What a nanobody needs to hold one face of an NTF2-family protein

Which part of the target does the binder cover? It is a mostly greasy face built from strands, helices and loops, with acidic and basic residues around its edges. The target is a nuclear transport factor 2 family protein from Hyphomicrobiales, and the sequence shown may be a single domain of it.

Target sequence: MAKMDMDGLWMVERAFWLDGVEAYEANLHDEAVMVFPGLGILDREAIIDSIRHAPRWTQLEMSDQRAITAGTTAVLAYAAEGRREGAEPYRARCISTYVKRPEGWRMISHQQTPV

The binder is a nanobody of 126 residues, which meets its target mainly through three loops, CDR1, CDR2 and CDR3.

Starting nanobody: QVQLVESGGGLVQAGDSLRLSCAASGRTRSILRMAWFRQAPGKEREFVAAILTRDGTTYYADSVRGRFTISKDNAKNTVNLRMNSLKSEDTAIYYCAAKGGIFYSGPPKPENYDYWGQGTQVTVSS

A model of the two together, with the target as the first chain:
């Protein structure tokens, strides 16, 4: 996969943290799932409903970034430190899987493991 | 956008049981986790119990495990806390809380919840 395509996926990954529901609607696969500690397994409907009016992270630092491609699949793995007003920093190791669709790349899964 | 109203508090004797209810209204589809916290005079608000709205998984503080049961009504807009074998140290204001966003919730801390009720008093006399 070309370097520009991977840089684009890293920008989309940041948008899932920093931007609102429009980024989710544009970039989530129809069958996407996310797994968060203490929240269970969330399907696309639950993800969209939960984010629609939620505050977002105000800062995000990503490190230890690794990207793997296999055909029409891309996997991003990274360490994250998120910050928001009035709370301690949140640290996790994360993995996201994207699949290539005719209309572009779509995130099909995401998981966070708190540090 | 989400409103929580507790009911069922009161004065009871040690050893008694009591059932609290939390009614949620508004944009309740966004709620991913509901919880009970309590606050005794002069103390910080502490976690009591939580339930995941999607699959019913429950969590309890060690101090109430085996005595308290959190459950969700089939209507899915009401969460209940059944408190058995009440002790004087259970005396507190009990608060219902709900979390809607997909932020990592982390440990059972108050800052990880987005919506709060006004609280209901539970007083356990000896």
């Amino acid at each position: 996969m070309a370097k520009m395509d991977m840089d684009g996926l890293w920008m989309v990954e940041r948008a899932f943290w920093l931007d609102g529901v429009e980024a989710y609607e544009a970039n989530l696969h129809d069958e996407a799932v996310m797994v968060f500690p203490g929240l269970g397994i969330l399907d696309r409907e639950a993800i969209i409903d939960s984010i629609r009016h939620a505050p977002r992270w105000t800062q995000l630092e990503m490190s230890d970034q690794r990207a793997i491609t296999a055909g029409t699949t891309a996997v991003l793995a990274y360490a994250a430190e998120g910050r928001r007003e009035g709370a301690e920093p949140y640290r996790a190791r994360c993995i996201s899987t994207y699949v290539k669709r005719p209309e572009g790349w779509r995130m099909i899964s995401h998981q966070q493991t708190p540090v | 956008q989400v409103q929580l109203v507790e009911s069922g508090g009161g004065l009871v004797q040690a050893g008694d049981s009591l059932r609290l209810s939390c009614a949620a209204s508004g944009r309740t589809r966004s709620i991913l986790r509901m919880a009970w916290f309590r606050q005794a005079p002069g103390k910080e608000r502490e976690f009591v119990a939580a339930i995941l709205t999607r699959d019913g998984t429950t969590y309890y503080a060690d101090s109430v495990r085996g005595r308290f049961t959190i459950s969700k009504d089939n209507a899915k807009n009401t969460v209940n806390l059944r408190m058995n074998s009440l002790k004087s140290e259970d005396t507190a204001i009990y608060y219902c809380a709900a979390k809607g966003g997909i932020f990592y919730s982390g440990p059972p801390k108050p800052e990880n919840y987005d919506y709060w009720g006004q609280g209901t008093q539970v007083t356990v006399s000896s």

On the target, Phe36, Leu39 and Leu42 offer greasy surface, Asp43, Glu45 and Asp49 carry negative charge, and Arg84 carries positive charge. Everything here, structures and outcomes alike, is computed from a model's view of the interface; nothing has been measured. Each trial edits the template, meaning the best design so far, and the model places the starting template with no confidence.

What do p.Leu52Pro in CDR2 and p.Tyr104Arg in CDR3, made together, do to binding?

Reduced binding is predicted, so the template stays as it was. The model has no trusted placement for either the template or the variant, so there are no contacts to explain the result, and the two edits cannot be told apart.

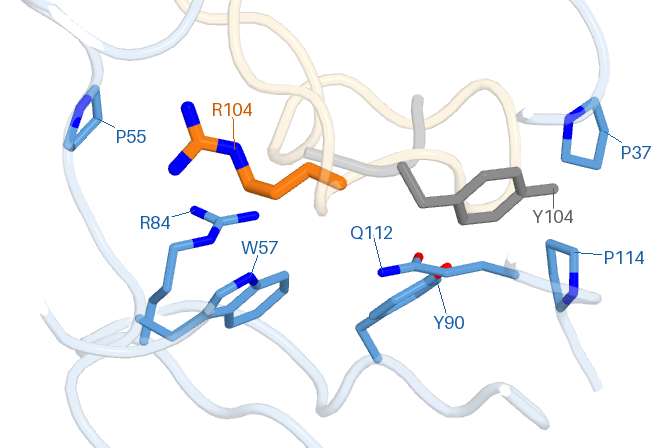
Close-up of p.Tyr104Arg, with the old side chain in gray, the new one in orange and target residues Pro37, Pro55, Trp57, Arg84, Tyr90, Gln112 and Pro114 in blue. Only one of the repeated predictions is pictured each time, with dashes for its possible hydrogen bonds; only those that persist from model to model count as bonds in the text.

True or false: three CDR3 edits, p.Ile102Pro, p.Ser105Ala and p.Lys109Arg, would together boost the binder's affinity for the target?

True; predicted affinity goes up, and all three edits join the template. The binder now has a usable modelled placement. Pro102 rests against the target's Phe36, Ser50 and Ile51, while Ala105 only grazes Pro37 and Arg109 only grazes Glu88. A compact, greasy proline plausibly suits Phe36, but the trial does not separate the three.

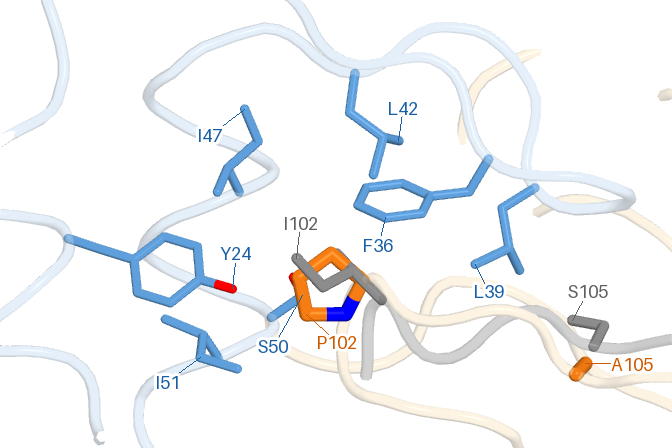
Close-up of p.Ile102Pro and p.Ser105Ala beside target residues Tyr24, Phe36, Leu39, Leu42, Ile47, Ser50 and Ile51.

Would a variant with p.Arg29Met in CDR1 and p.Leu52Tyr in CDR2 bind the target less well than the template?

Yes, far less well, by prediction, and neither edit is kept. In the template, Arg29 forms salt bridges with the target's Glu45 and Asp49, and Leu52 sits against Leu39. The variant has no reliable placement. Methionine has no charge to offer those acids, which may be part of the loss, though the tyrosine could share the blame.

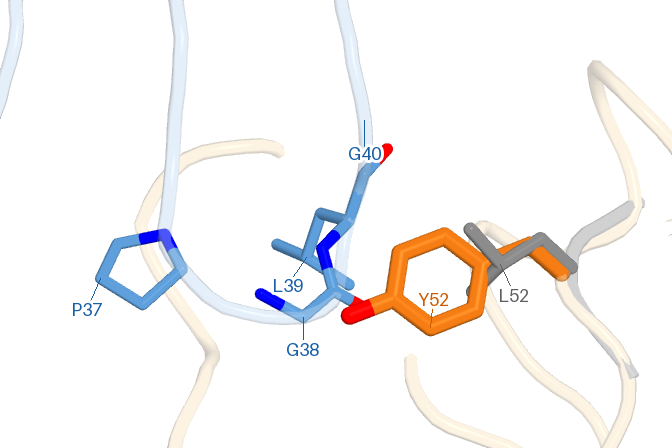
Close-up of p.Leu52Tyr, laid onto the earlier design's pose, with target residues Pro37, Gly38, Leu39 and Gly40.

I wonder if you could help me understand the effect of p.Leu32Val in CDR1 and p.Pro102Tyr in CDR3 on how well the binder recognises the target?

Recognition suffers badly in the prediction, and the template is unchanged. Leu32 had been nestled against the target's Leu39, Leu42 and Ser50, and Pro102 against Phe36, Ser50 and Ile51. No dependable contacts remain for either new residue. Valine is smaller than leucine and tyrosine much bulkier than proline, so a poorer fit is a fair guess at both places.

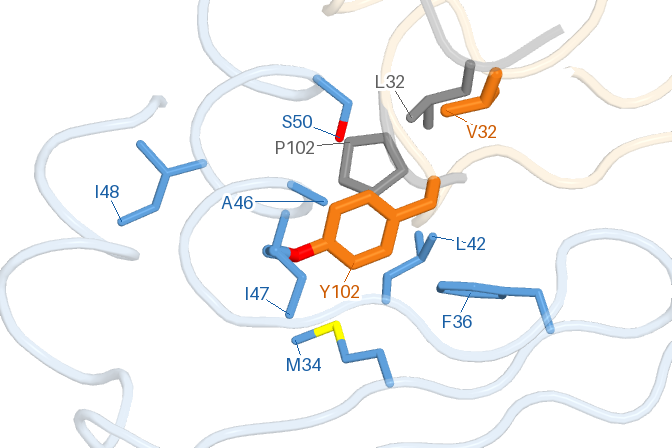
Close-up of p.Pro102Tyr and p.Leu32Val with target residues Met34, Phe36, Leu42, Ala46, Ile47, Ile48 and Ser50.

What is the binding consequence of p.Arg54Phe in CDR2 together with p.Tyr104Asp in CDR3?

Reduced binding, the model predicts, so both edits are dropped. Arg54 had paired its charge with the target's Asp43 and lain against Ala46; Tyr104 had touched Pro37, Tyr90 and Pro114. The variant's placement is not trusted. Phenylalanine cannot form a salt bridge with Asp43, which may contribute, but the pair is not resolved.

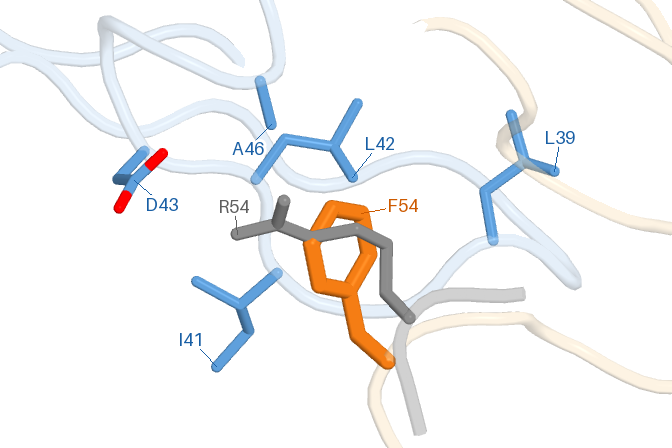
Close-up of p.Arg54Phe with target residues Leu39, Ile41, Leu42, Asp43 and Ala46.

True or false: p.Gly101Asn and p.Tyr104Asp, both in CDR3, would raise the binder's affinity for the target?

False; affinity is predicted to go down, and the template carries on unaltered. Gly101 had shared a backbone-to-backbone hydrogen bond with the target's Ser50, and Tyr104 had its contacts with Pro37, Tyr90 and Pro114. With no firm placement for the variant, neither set can be confirmed. Asparagine's added side chain may crowd a spot where glycine had room.

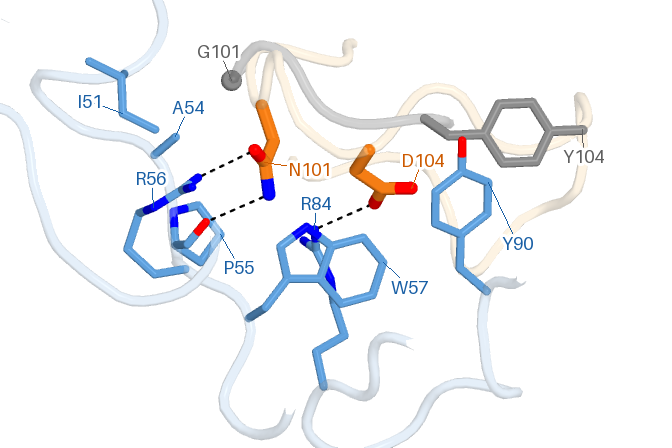
Close-up of p.Gly101Asn and p.Tyr104Asp with target residues Ile51, Ala54, Pro55, Arg56, Trp57, Arg84 and Tyr90.

Would a variant with p.Arg33Lys in CDR1, p.Leu52Tyr in CDR2 and p.Glu111Ser in CDR3 bind less well than the template?

Yes, much less well, according to the prediction, and none of the three is kept. In the template, Arg33 lightly meets the target's Gly38 and Leu39, Leu52 covers Leu39, and Glu111 brushes Gly86 and Ala87. The variant yields no trusted contacts. Tyrosine may be too large and polar for leucine's place on Leu39, yet three edits at once leave the cause open.

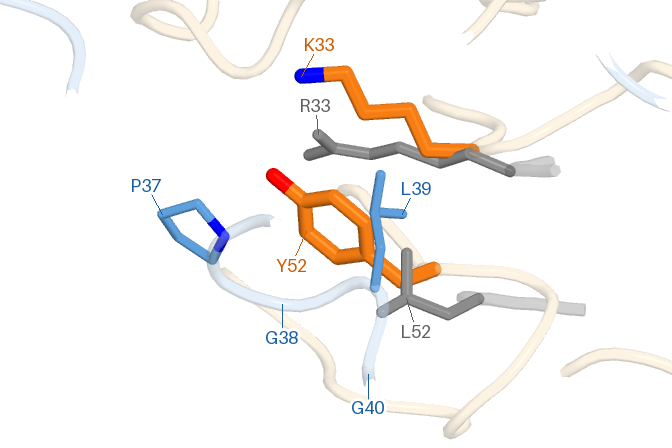
Close-up of p.Leu52Tyr and p.Arg33Lys with target residues Pro37, Gly38, Leu39 and Gly40.

Could you help me understand what p.Arg29His in CDR1 and p.Leu52Ile in CDR2 do to recognition of the target?

Recognition is predicted to suffer, and the template stands. Arg29's salt bridges with the target's Glu45 and Asp49, and Leu52's contact with Leu39, have no reliable replacement in the variant. Histidine is often uncharged near neutral pH, so it may be a weaker partner for the two acids. Isoleucine is as greasy as leucine but shaped differently, and its share is unknown.

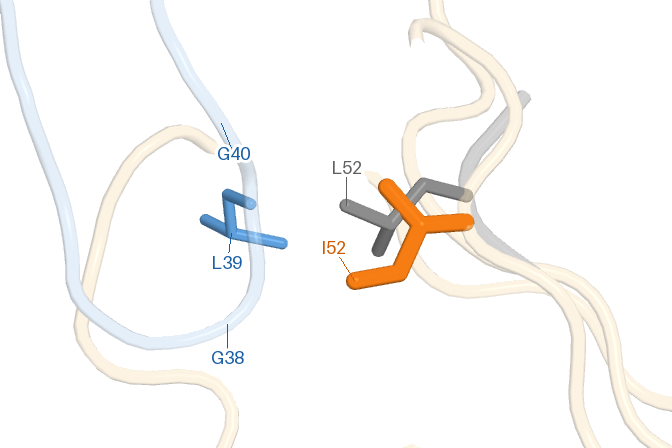
Close-up of p.Leu52Ile with target residues Gly38, Leu39 and Gly40.

How would you sum up the binding consequence of p.Ser30Tyr in CDR1 with p.Tyr104Ala in CDR3?

Reduced binding is expected from the model, so neither edit carries forward. Ser30 had sat against the target's Ser50, and Tyr104 against Pro37, Tyr90 and Pro114. The variant has no confident placement. Tyrosine is far larger than serine and may not fit beside Ser50, though the alanine edit could matter as well.

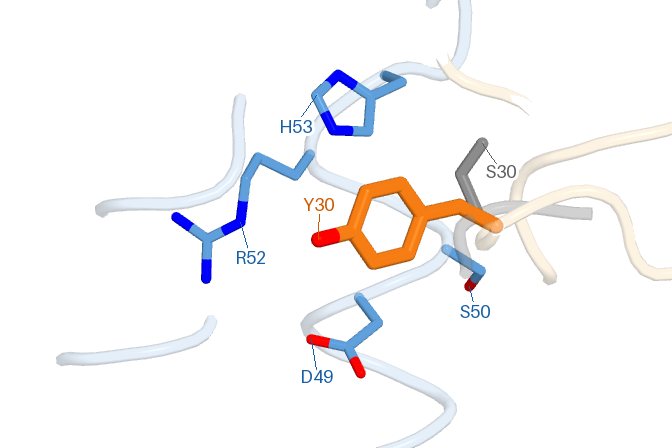
Close-up of p.Ser30Tyr with target residues Asp49, Ser50, Arg52 and His53.

True or false: p.Tyr104Gly and p.Asn112His, both in CDR3, would boost affinity for the target?

True; predicted affinity rises, and both edits enter the template. Gly104 gives up tyrosine's contacts but makes a backbone hydrogen bond to the target's Gln112, while His112 lies against Tyr90, where Asn112 had no steady contact. The pose also shifts: the binder's Phe103 now meets Phe16, Trp17 and Met34, at the cost of Arg29's bridge to Glu45 and Gly101's bond with Ser50. Aromatic contact may outweigh those losses, but the edits are not separated.

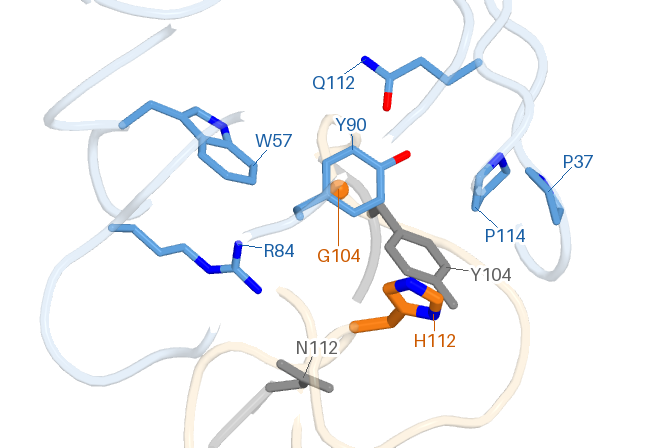
Close-up of p.Tyr104Gly and p.Asn112His with target residues Pro37, Trp57, Arg84, Tyr90, Gln112 and Pro114.

Would p.Pro102Ile and p.Ala105Thr, again in CDR3, make the binder hold the target less well than the template?

Yes, far less well in the prediction, and the template keeps its proline and alanine. Pro102 had rested on the target's Phe36, and Ala105 on Phe36 and Leu39. The variant's placement is unreliable. Threonine brings a polar group to a greasy patch, which may hurt, but the isoleucine is changed at the same time.

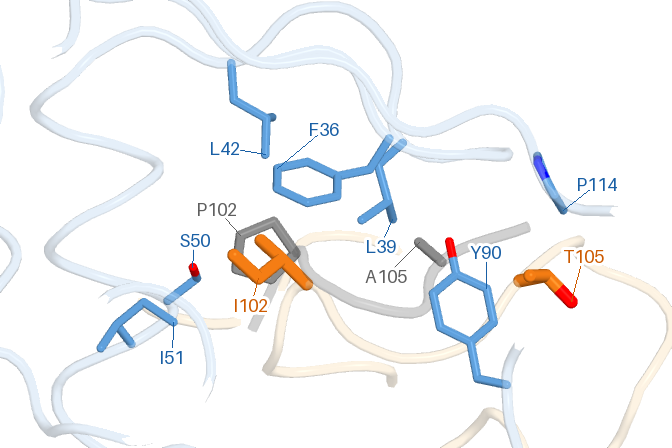
Close-up of p.Pro102Ile and p.Ala105Thr with target residues Phe36, Leu39, Leu42, Ser50, Ile51, Tyr90 and Pro114.

I wonder how p.Arg27Gln in CDR1 and p.Gly100Val in CDR3 affect recognition of the target?

Recognition improves, by prediction, and the template takes on both edits. Gln27 still lies against the target's His53 but loses arginine's hydrogen bond to it. Val100 now presses on Ala54, which Gly100 only skimmed, a plausible gain in greasy contact. Elsewhere, Ser30 and Arg33 gain side-chain hydrogen bonds to the backbones of Asp49 and Pro37. The credit stays shared.

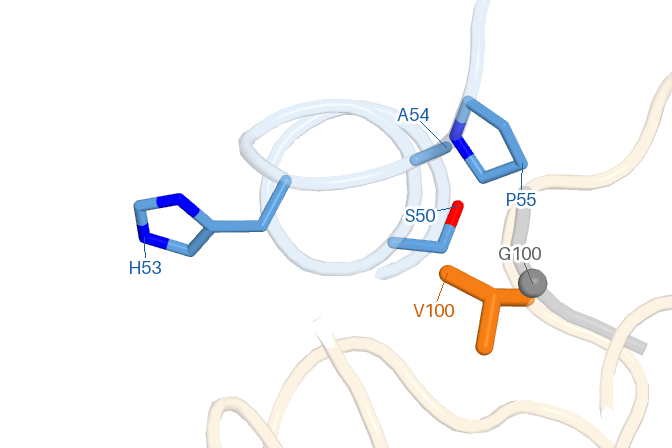
Close-up of p.Gly100Val with target residues Ser50, His53, Ala54 and Pro55.

What do four edits, p.Ser30Gly in CDR1 and p.Pro107Leu, p.Pro108Ser and p.Asp114Glu in CDR3, do to binding?

Enhanced binding is predicted, and all four join the template. Gly30 swaps serine's bond to Asp49 for a backbone hydrogen bond to the target's Ser50. Glu114 keeps aspartate's salt bridge with Arg84 and its contact with Pro55, and its longer side chain may help it also lie along Arg84. Leu107 touches less than proline did, and residue 108 has no steady contact either way. No single edit can claim the gain.

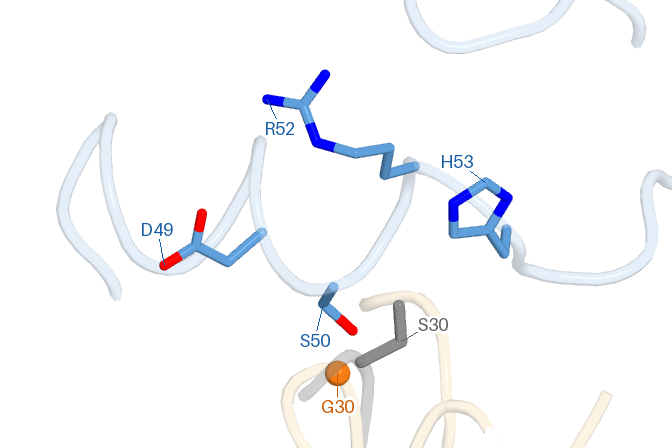
Close-up of p.Ser30Gly with target residues Asp49, Ser50, Arg52 and His53.

True or false: p.Pro102Ile and p.Glu111Asp, both in CDR3, would strengthen the binder's grip on the target?

False; predicted affinity drops sharply, and the template is kept. Ile102 still touches the target's Phe36 and gains Ile51, but leaves Met34. Asp111 loses glutamate's backbone hydrogen bond to Arg84 and its contact with Tyr90, though its side chain bonds to the backbone of Glu88. Hydrogen bonds from Gly30 and Gly101 to Ser50 also vanish. These mixed changes do not fully explain so large a fall.

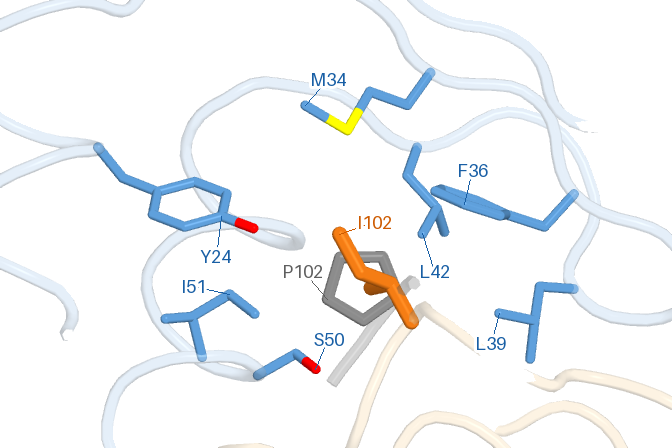
Close-up of p.Pro102Ile with target residues Tyr24, Met34, Phe36, Leu39, Leu42, Ser50 and Ile51.

Would p.Arg29Lys in CDR1 and p.Arg54Tyr in CDR2 leave the binder holding the target less well than the template?

Yes, less well, the model predicts, and both arginines stay. Lys29 keeps the positive charge but only grazes the target's Asp49, where Arg29 forms a salt bridge. Tyr54 skims Leu39, Gly40 and Ile41 without arginine's side-chain hydrogen bond to the backbone of Ile41. Weaker polar contacts at both positions may explain the drop, in proportions unknown.

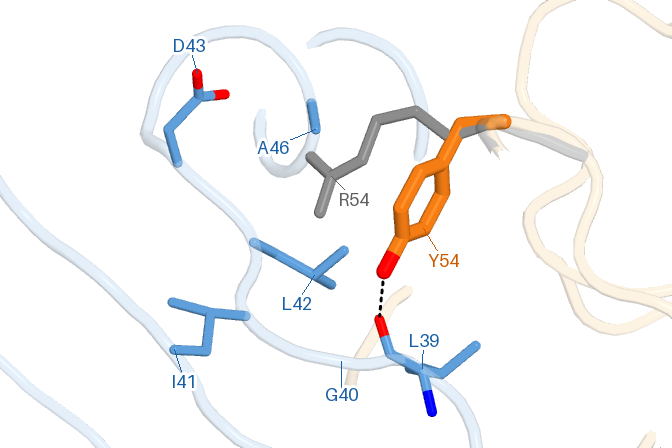
Close-up of p.Arg54Tyr with target residues Leu39, Gly40, Ile41, Leu42, Asp43 and Ala46.

Which design comes out best? It is the template left standing after the edits at positions 27, 30, 100, 102, 104, 105, 107, 108, 109, 112 and 114. It is predicted to bind far better than the start, with moderate confidence in its modelled interface.

Final nanobody: QVQLVESGGGLVQAGDSLRLSCAASGQTRGILRMAWFRQAPGKEREFVAAILTRDGTTYYADSVRGRFTISKDNAKNTVNLRMNSLKSEDTAIYYCAAKVGPFGAGLSRPEHYEYWGQGTQVTVSS

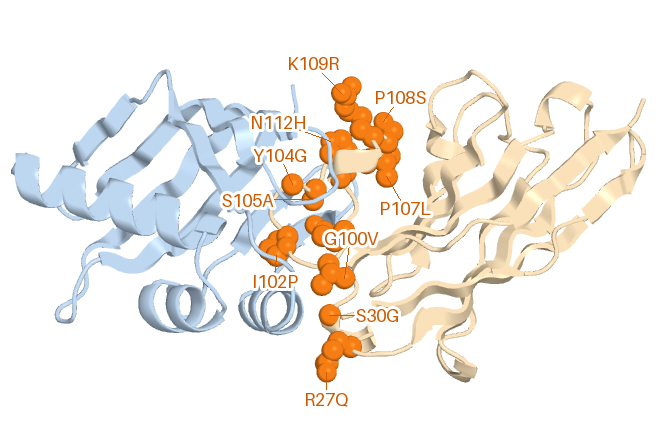
The whole final complex, with the target in pale blue, the binder in pale orange and the side chains that differ from the start as orange spheres.

So what does this target want from a binder? The predictions favor a greasy centre in CDR3. Phe103, never edited, reaches Phe16, Trp17, Met34, Phe36, Trp57 and His110, so a large aromatic residue looks well placed there. Beside it, position 102 favors proline: tyrosine and isoleucine both fall far behind, always alongside other edits. Small residues suit positions 101, 104 and 105, and Gly104 entered with a gain that it shares with His112.

Around that centre, the predictions favor leucine at 32 and 52, against Leu39 and its neighbours, and arginine at 29, facing Asp49. Methionine, histidine and lysine at 29 all coincide with losses. Arginine is also favored at 54, over phenylalanine and tyrosine, and at 33, where its side chain reaches the backbones of Pro37 and Gly38. Glutamate suits 114, opposite Arg84, and 111 is best left as glutamate.

What is best avoided? Bulk at position 30, a swap of either leucine, and loss of the arginines at 29 and 54 are all disfavored, though every one of these edits was tried in company, so each lesson is a lean and not a proof. One open question is the binder's Lys99, which sits near the target's Arg84 with the same charge; no trial has tested a replacement.